# Side-chain replacements in a nanobody against an ArsR family regulator

The target is an ArsR family transcriptional regulator from Halobacteria.

Target sequence: MDPTSSQRYRRHSREDPRHETFQDDDVIQRVLEPLDDPDCLEILDAIDEEPLSAREIAETCDLPLSTSYRKLELLVDAGIVAQGVRLSSSGSHTSEYERLVDDVKLSVTPDGFTLRISRRDVDRR

Starting nanobody (VHH), numbered sequentially along the chain: QVQLVESGGGLVQAGGSLTLSCVASGRPISKYNVGWFRQAPGKEREFVAAINGRDGSTNYADSVKGRFTISRDDAKNTVYLQMNSLKPEETAVYYCAAFQGIWDITNELNYLYWGQGTQVTVSS

Folding the sequences together gives this model.
Amino acid sequence: MDPTSSQRYRRHSREDPRHETFQDDDVIQRVLEPLDDPDCLEILDAIDEEPLSAREIAETCDLPLSTSYRKLELLVDAGIVAQGVRLSSSGSHTSEYERLVDDVKLSVTPDGFTLRISRRDVDRR
Amino acid sequence: QVQLVESGGGLVQAGGSLTLSCVASGRPISKYNVGWFRQAPGKEREFVAAINGRDGSTNYADSVKGRFTISRDDAKNTVYLQMNSLKPEETAVYYCAAFQGIWDITNELNYLYWGQGTQVTVSS
């Protein structure tokens, strides 16, 4: 179901969840920055079940729209959220934001920090 | 959303060179990890080369190291793949692709935005 869909995601794929582990300090900081932000955490909860537009996120999270865009940029730059396009049957186009991450686990060991992340597969069927 | 258009493919003799271009529009290419992938007829698509958007670091498939070079020109919003010493088995459709974030740049499943592909044919 890819060619006629205007959405960046597909459904009906039975792809396994992905786990990736990171030990690079810069990568860890890039992920932890938005996760240390209560607004970003609330945004992630808001889009847990389905993608939302920035306006819907601002309303749901009780945030100014400008703040919502700034927080979403942090999440997108980290790879925790993907920005896509929502197409309506009436012709309007708007950005929508989809959560890409299920779990983030930080391990602190004598050898340093390890970040283990469960990535959602974007359903393209 | 970023849109990607590849160009520069064509017919070349074995041992020859080509430069592929991936021109981005809609968004600055520097915000993206950009990779080149290729698919020969009847084969699975495979990773060729990628450039990390944040730090500009590069990664190459073992089969192309030392012969291919990926680079980025932010002013032209373009990523290039310089391909030298081409071999017949490198005949394929070459695709440019992009994504944002921290994920493994060699894994095609992480790439969200794809170009249409450009044909490269290397004759014996």

All structures and effects on binding described here are computed predictions, not laboratory measurements.

## 1. Glycine in place of Gln100

The starting nanobody is the first working design. Its Gln100, in CDR3, rests against target Val76 and hydrogen-bonds to target Asp77. With glycine here, predicted binding comes out far weaker, and the variant is dropped. No reliable bound arrangement emerges, possibly because glycine both removes the side-chain contacts and loosens the loop.

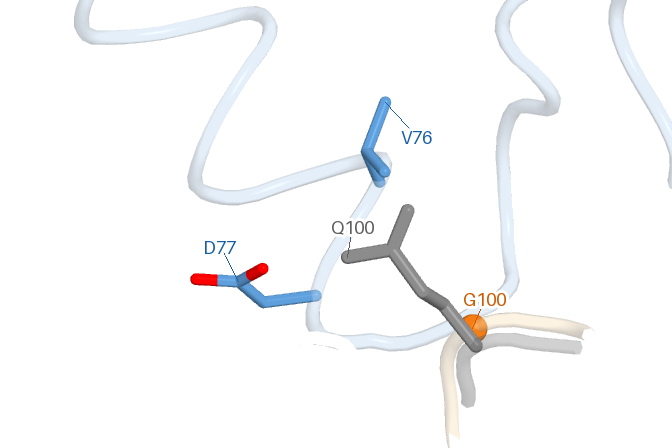
Glycine (orange) in place of binder Gln100 (gray), with target Val76 and Asp77 (blue). Dashes in these pictures mark polar contacts in a single prediction; a bond that most other predictions lack is treated as absent in the text.

## 2. Leucine in place of Gln100, lysine in place of Trp103

Both replacements fall in CDR3. Gln100 meets target Val76 and Asp77, while Trp103 lies against target Glu20, Phe22, Val101, Ile117 and Arg119 and hydrogen-bonds to the Gly79 backbone. Modelled engagement falls far below that of the working design, which stands.

The nanobody cannot be placed with confidence. A charged lysine probably suits this partly nonpolar site poorly, but either replacement could be responsible.

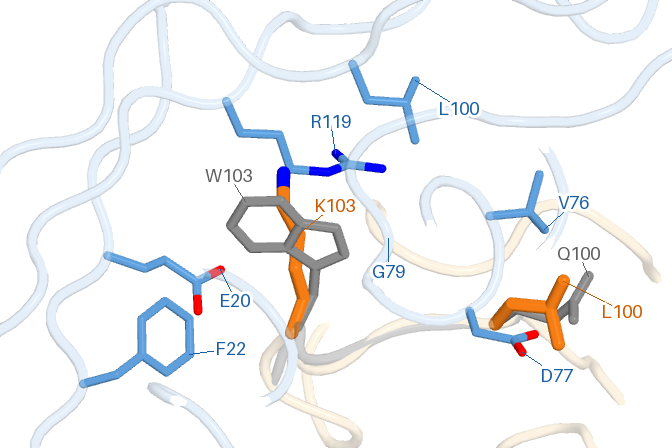
Leucine and lysine in place of binder Gln100 and Trp103, laid onto the earlier pose near target Glu20, Phe22, Val76 and Asp77.

## 3. Valine in place of Ile102

Ile102 of CDR3 sits on a hydrophobic patch formed by target Phe22, Val27 and Val31. In the valine variant, predicted recognition improves, and this becomes the working design.

Valine keeps those partners and adds target Arg30. Shorter by one carbon, it may let the loop settle closer to the target helix. The gain comes although CDR1 loses two links: the hydrogen bond from Arg27 to target Gln83 and the salt bridge from Lys31 to target Glu73.

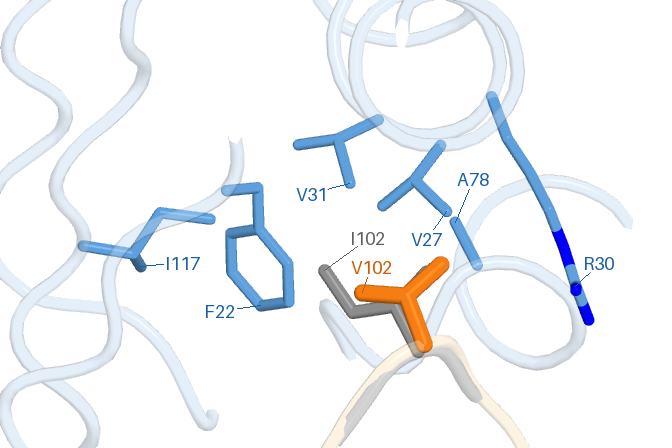
Valine in place of binder Ile102, with target Phe22, Val27, Arg30 and Val31.

## 4. Histidine in place of Arg27, phenylalanine in place of Trp103

Binder Arg27 now only grazes target Glu73 and Gln83, whereas Trp103 retains its broad packing and its bond to target Gly79. With both replacements, computed binding comes out about equal to that of the working design, and neither is kept.

His27 finds no lasting partner. Phe103 contacts target Phe22, Gly79, Val101 and Ile117 without the hydrogen bond, suggesting that an aromatic ring supplies much of what this site needs. Elsewhere, binder Asn110 gains packing against target Arg119, while binder Val102 loses target Phe22 and Val31.

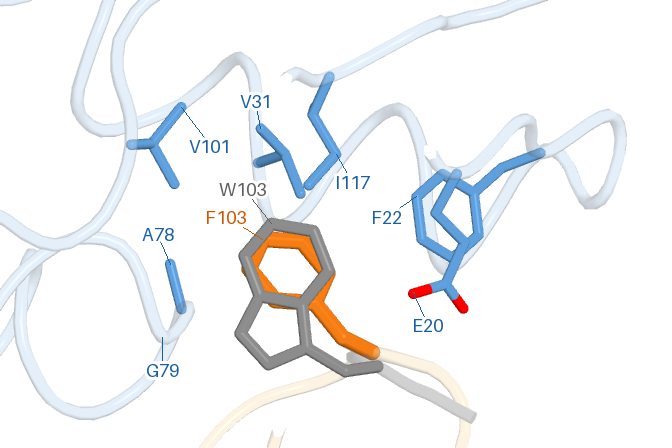
Phenylalanine in place of binder Trp103, with target Phe22, Gly79, Val101 and Ile117.

## 5. Serine in place of Arg27, alanine in place of Leu109

Arg27 of CDR1 brushes target Glu73 and Gln83, and Leu109 of CDR3 lightly touches target Arg18, Arg119 and Arg124. The predicted effect is improved engagement, and both replacements enter the working design.

Ser27 has no stable contact, and Ala109 only skims target Arg124. These contacts do not explain the gain, and neither replacement can be credited alone.

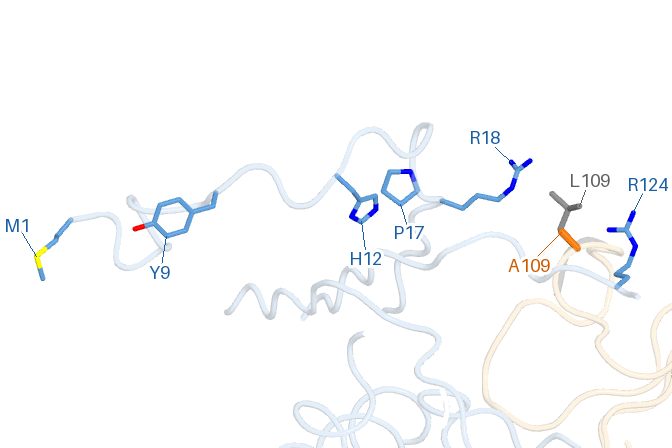
Alanine in place of binder Leu109, with target Pro17, Arg18 and Arg124.

## 6. Isoleucine in place of Val102

Binder Val102 contacts target Phe22, Val27, Arg30 and Val31, and its backbone now hydrogen-bonds to that of target Ala78. In the isoleucine variant, modelled recognition is poorer, so valine stays. Isoleucine loses both the Arg30 contact and the backbone bond, supporting the idea that its extra carbon holds the loop away.

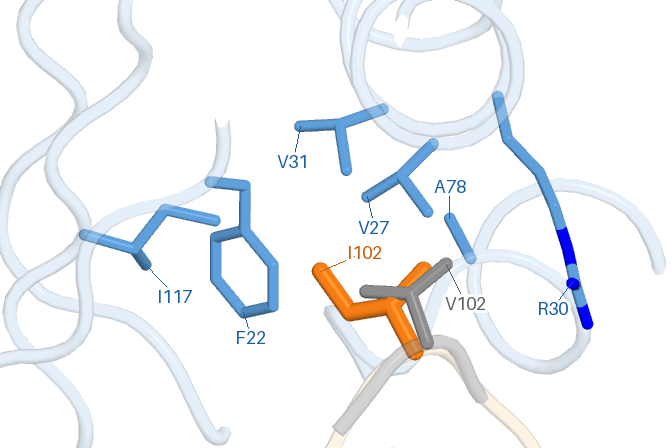
Isoleucine in place of binder Val102, with target Phe22, Val27, Arg30, Val31 and Ala78.

## 7. Tryptophan in place of Val102

A large aromatic residue replaces the binder valine that occupies the hydrophobic patch and bonds to target Ala78. With tryptophan, predicted binding comes out weaker, and the working design is unchanged.

The new residue touches target Val27, Arg30, Val31 and Ala78 but gives up Phe22 and the backbone bond. Binder Gln100 also trades its packing on target Val76 for a hydrogen bond to Asp77. Bulk again appears to prevent close seating.

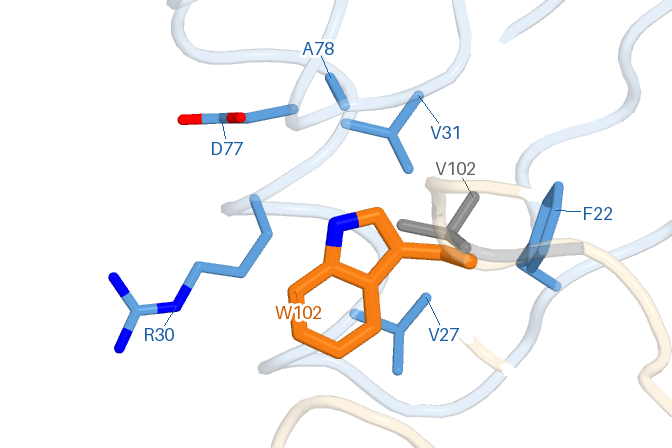
Tryptophan in place of binder Val102, with target Phe22, Val27, Arg30, Val31 and Ala78.

## 8. Glycine in place of Asn110, tryptophan in place of Tyr113

In CDR3, Asn110 hydrogen-bonds to target Arg119, and Tyr113 to the backbone of target Gln83. Computed engagement is reduced relative to the working design, and the pair is discarded.

Both bonds give way to glancing contacts. Binder Val102 also loses its bond to target Ala78, although framework Gln1 gains contact with target Gly84. The missing hydrogen bonds are a plausible cause, with each replacement's share unresolved.

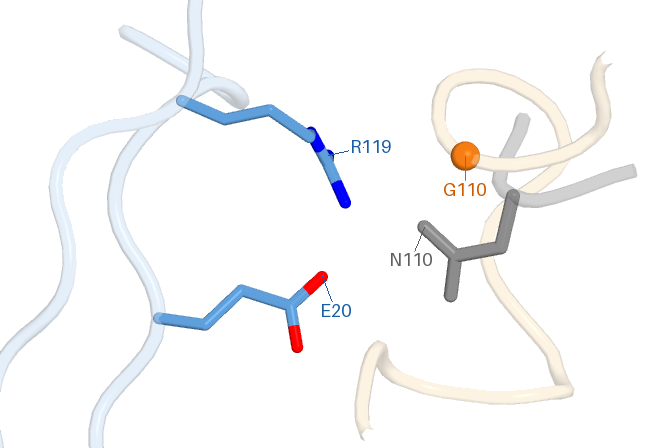
Glycine in place of binder Asn110, with target Glu20 and Arg119.

## 9. Phenylalanine in place of Leu112

Leu112 of CDR3 leans on target Val122. In the phenylalanine variant, recognition is predicted to be poorer, and leucine is retained. The ring lies against target Ala82 and Leu100 instead. Both side chains are hydrophobic, so shape may be what separates them.

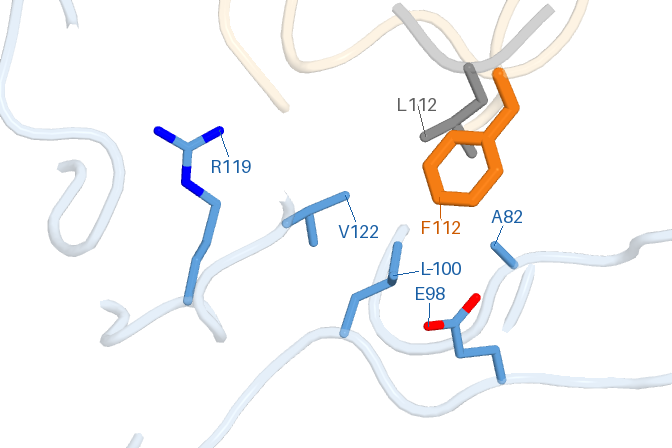
Phenylalanine in place of binder Leu112, with target Ala82, Leu100 and Val122.

## 10. Serine in place of Gly53, tryptophan in place of Tyr113

Gly53 of CDR2 has no persistent target contact, while Tyr113 of CDR3 bonds to the backbone of target Gln83. With these replacements, modelled binding comes out weaker, and neither is carried forward.

Ser53 remains unengaged. Trp113 exchanges the hydrogen bond for packing against target Gly84 and Val85. Binder Val102 gains packing on target Ala78, and binder Trp103 loses target Glu20. Both variants bearing Trp113 point to a useful tyrosine hydroxyl, though neither isolates it.

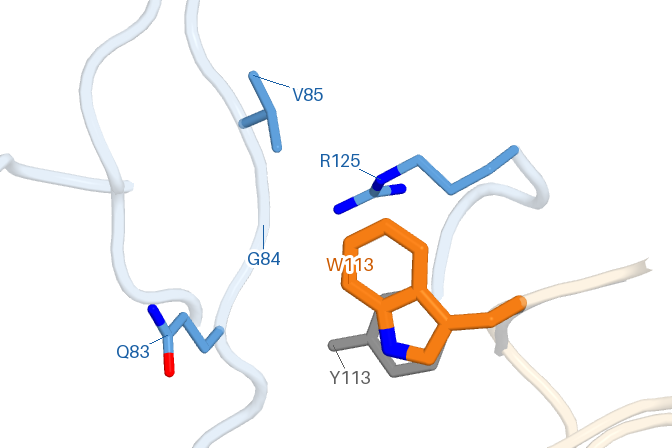
Tryptophan in place of binder Tyr113, with target Gln83, Gly84 and Val85.

## 11. Tyrosine in place of Glu108

Glu108 of CDR3 makes only marginal contact with target Arg124. Predicted engagement with tyrosine is comparable to that of the working design, which keeps glutamate. Tyrosine forms no steady contact, so this side chain probably contributes little to the interface.

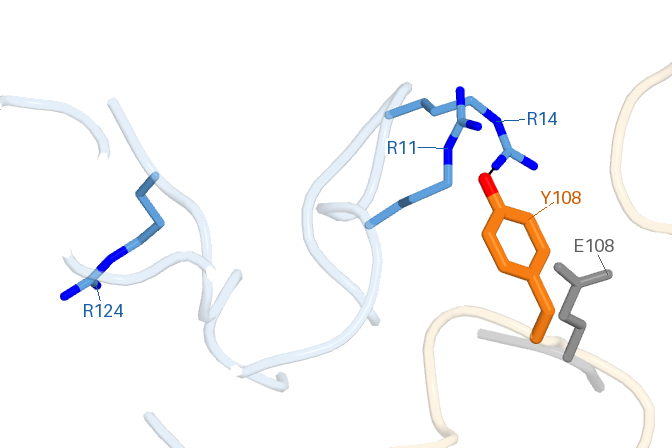
Tyrosine in place of binder Glu108, with target Arg11, Arg14 and Arg124.

## 12. Glutamine in place of Leu112

A polar amide replaces the CDR3 leucine that rests on target Val122. In the glutamine variant, computed recognition is poorer, and leucine stays. Glutamine hydrogen-bonds to the backbone of target Gln83 but leaves Val122. The new bond may not repay the lost packing and the cost of stripping water from the amide.

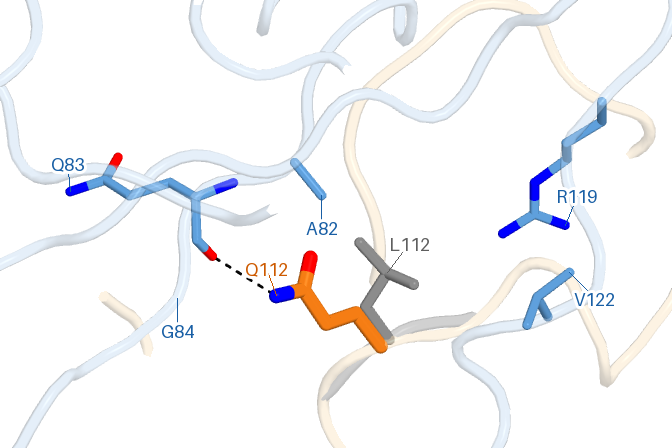
Glutamine in place of binder Leu112, with target Ala82, Gln83 and Val122.

## 13. Histidine in place of Asp104

Asp104 of CDR3 hydrogen-bonds through its backbone to target Glu20. With histidine, predicted binding comes out stronger, and the replacement joins the working design.

Histidine preserves that bond, adds a side-chain hydrogen bond to Glu20, and lies against target Glu20 and Phe22. The likely advantage is that a bonding partner replaces a negative charge beside the glutamate. Elsewhere, binder Asn110 gains a backbone bond to target Arg119 and binder Gln1 meets target Gly84, while binder Trp103 loses target Phe22.

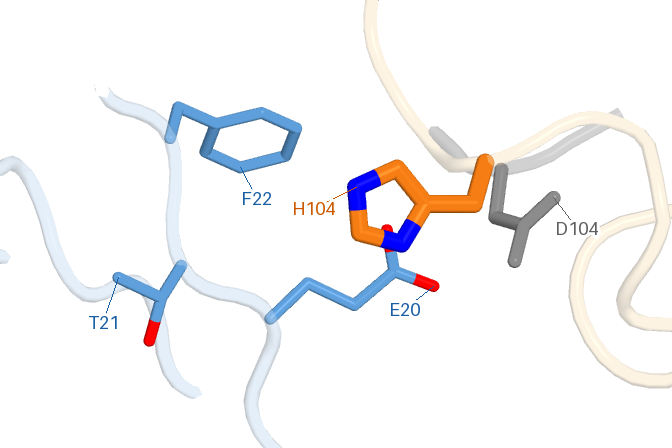
Histidine in place of binder Asp104, with target Glu20, Thr21 and Phe22.

## 14. Lysine in place of Gly101, alanine in place of Trp103

Gly101 of CDR3 skims target Arg30 and the stretch from Val76 to Gly79. Binder Trp103 contacts target Glu20, Val101, Ile117 and Arg119 and bonds to Gly79. Modelled engagement is greatly reduced, and the working design stands.

No dependable complex is predicted. Crowding by lysine, loss of the aromatic ring, or both could account for this.

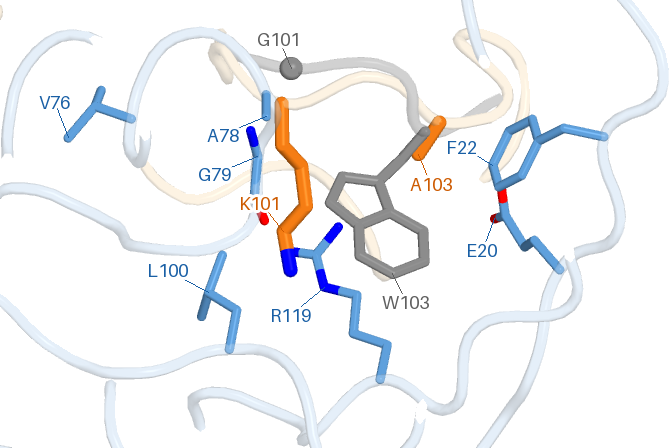
Lysine and alanine in place of binder Gly101 and Trp103, laid onto the earlier pose near target Glu20, Phe22, Val76 and Gly79.

## 15. Alanine in place of Gly101

This replacement adds one methyl group where the binder loop passes target Arg30 and Val76 to Gly79. In the alanine variant, predicted recognition is far poorer, and glycine is kept.

Again no trustworthy placement emerges. Despite its faint contacts, glycine seems necessary, perhaps because there is no room for a side chain or because the loop needs backbone angles that other residues disfavor.

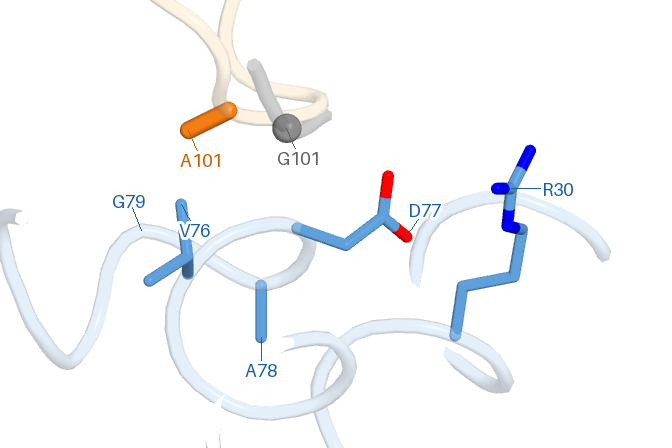
Alanine in place of binder Gly101, with target Arg30, Val76, Asp77, Ala78 and Gly79.

## 16. Phenylalanine in place of Leu112, alongside His104

In the present working design, Leu112 only brushes target Ala82, Arg119 and Val122. With phenylalanine, computed binding again comes out weaker, and leucine remains.

The ring packs against target Ala82 and Val122, but binder Trp103 loses its packing on target Gly79. Closer contact here may come at the expense of fit elsewhere along the loop.

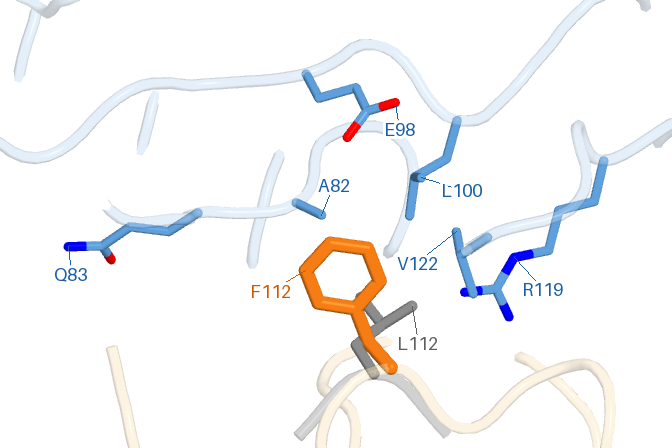
Phenylalanine in place of binder Leu112, with target Ala82, Arg119 and Val122.

## 17. Phenylalanine in place of Asn107

Asn107 of CDR3 lightly touches target Arg18 and Glu20. The predicted effect of phenylalanine is reduced engagement, and it is not adopted.

The ring settles on target Glu20, the nanobody shifts position, and binder Trp103 regains target Phe22. A bulky nonpolar group may suit these charged surroundings poorly, though the contacts give no clear cause.

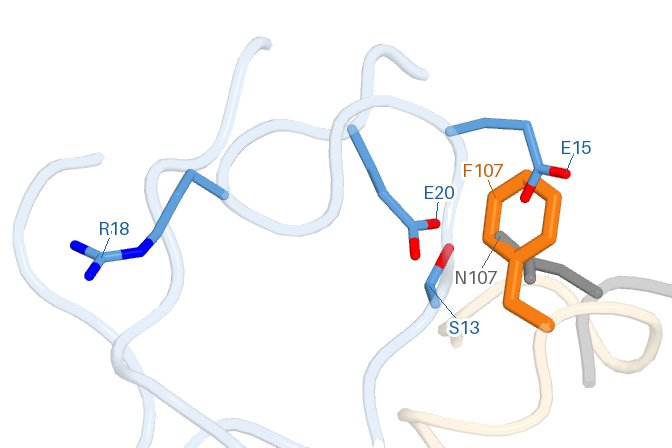
Phenylalanine in place of binder Asn107, with target Ser13, Glu15, Arg18 and Glu20.

## The resulting design and what the target favors

The best design overall is variant 13, with serine in place of Arg27, valine in place of Ile102, histidine in place of Asp104 and alanine in place of Leu109. Its interface is confidently modelled, and its predicted binding is far better than that of the starting nanobody.

Final sequence: QVQLVESGGGLVQAGGSLTLSCVASGSPISKYNVGWFRQAPGKEREFVAAINGRDGSTNYADSVKGRFTISRDDAKNTVYLQMNSLKPEETAVYYCAAFQGVWHITNEANYLYWGQGTQVTVSS

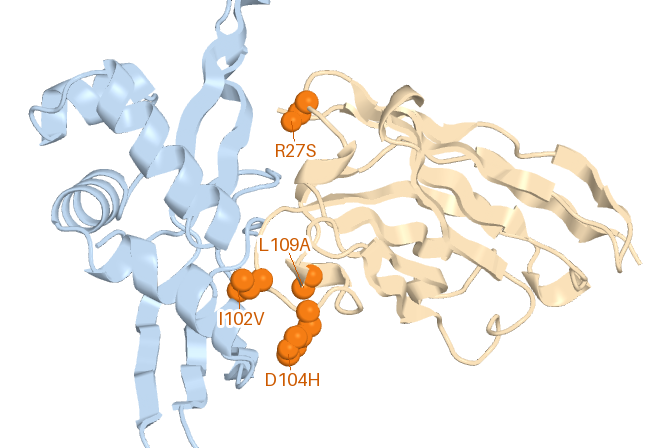
The whole final complex, with the target pale blue, the binder pale orange and the side chains that differ from the start as orange spheres.

The predictions favor an interface carried by CDR3. Its core is glutamine at 100 against target Val76, glycine at 101, and a compact valine at 102 on target Phe22, Val27, Arg30 and Val31. Position 103 appears to need an aromatic ring against target Val101 and Ile117: tryptophan serves, and phenylalanine is tolerated in a paired replacement. At 104, histidine is favored over aspartate beside target Glu20.

Further along the binder, leucine is preferred at 112. Asn110 and Tyr113 seem worth keeping for their hydrogen bonds to target Arg119 and Gln83, and small residues at 27 and 109 are favored together, although all of that evidence comes from paired replacements.

The predictions argue against even a small side chain at binder position 101, extra bulk at 102, phenylalanine at 107 or 112, glutamine at 112 and glycine at 100. On this target, added contacts appear to help only when the loop keeps its close fit.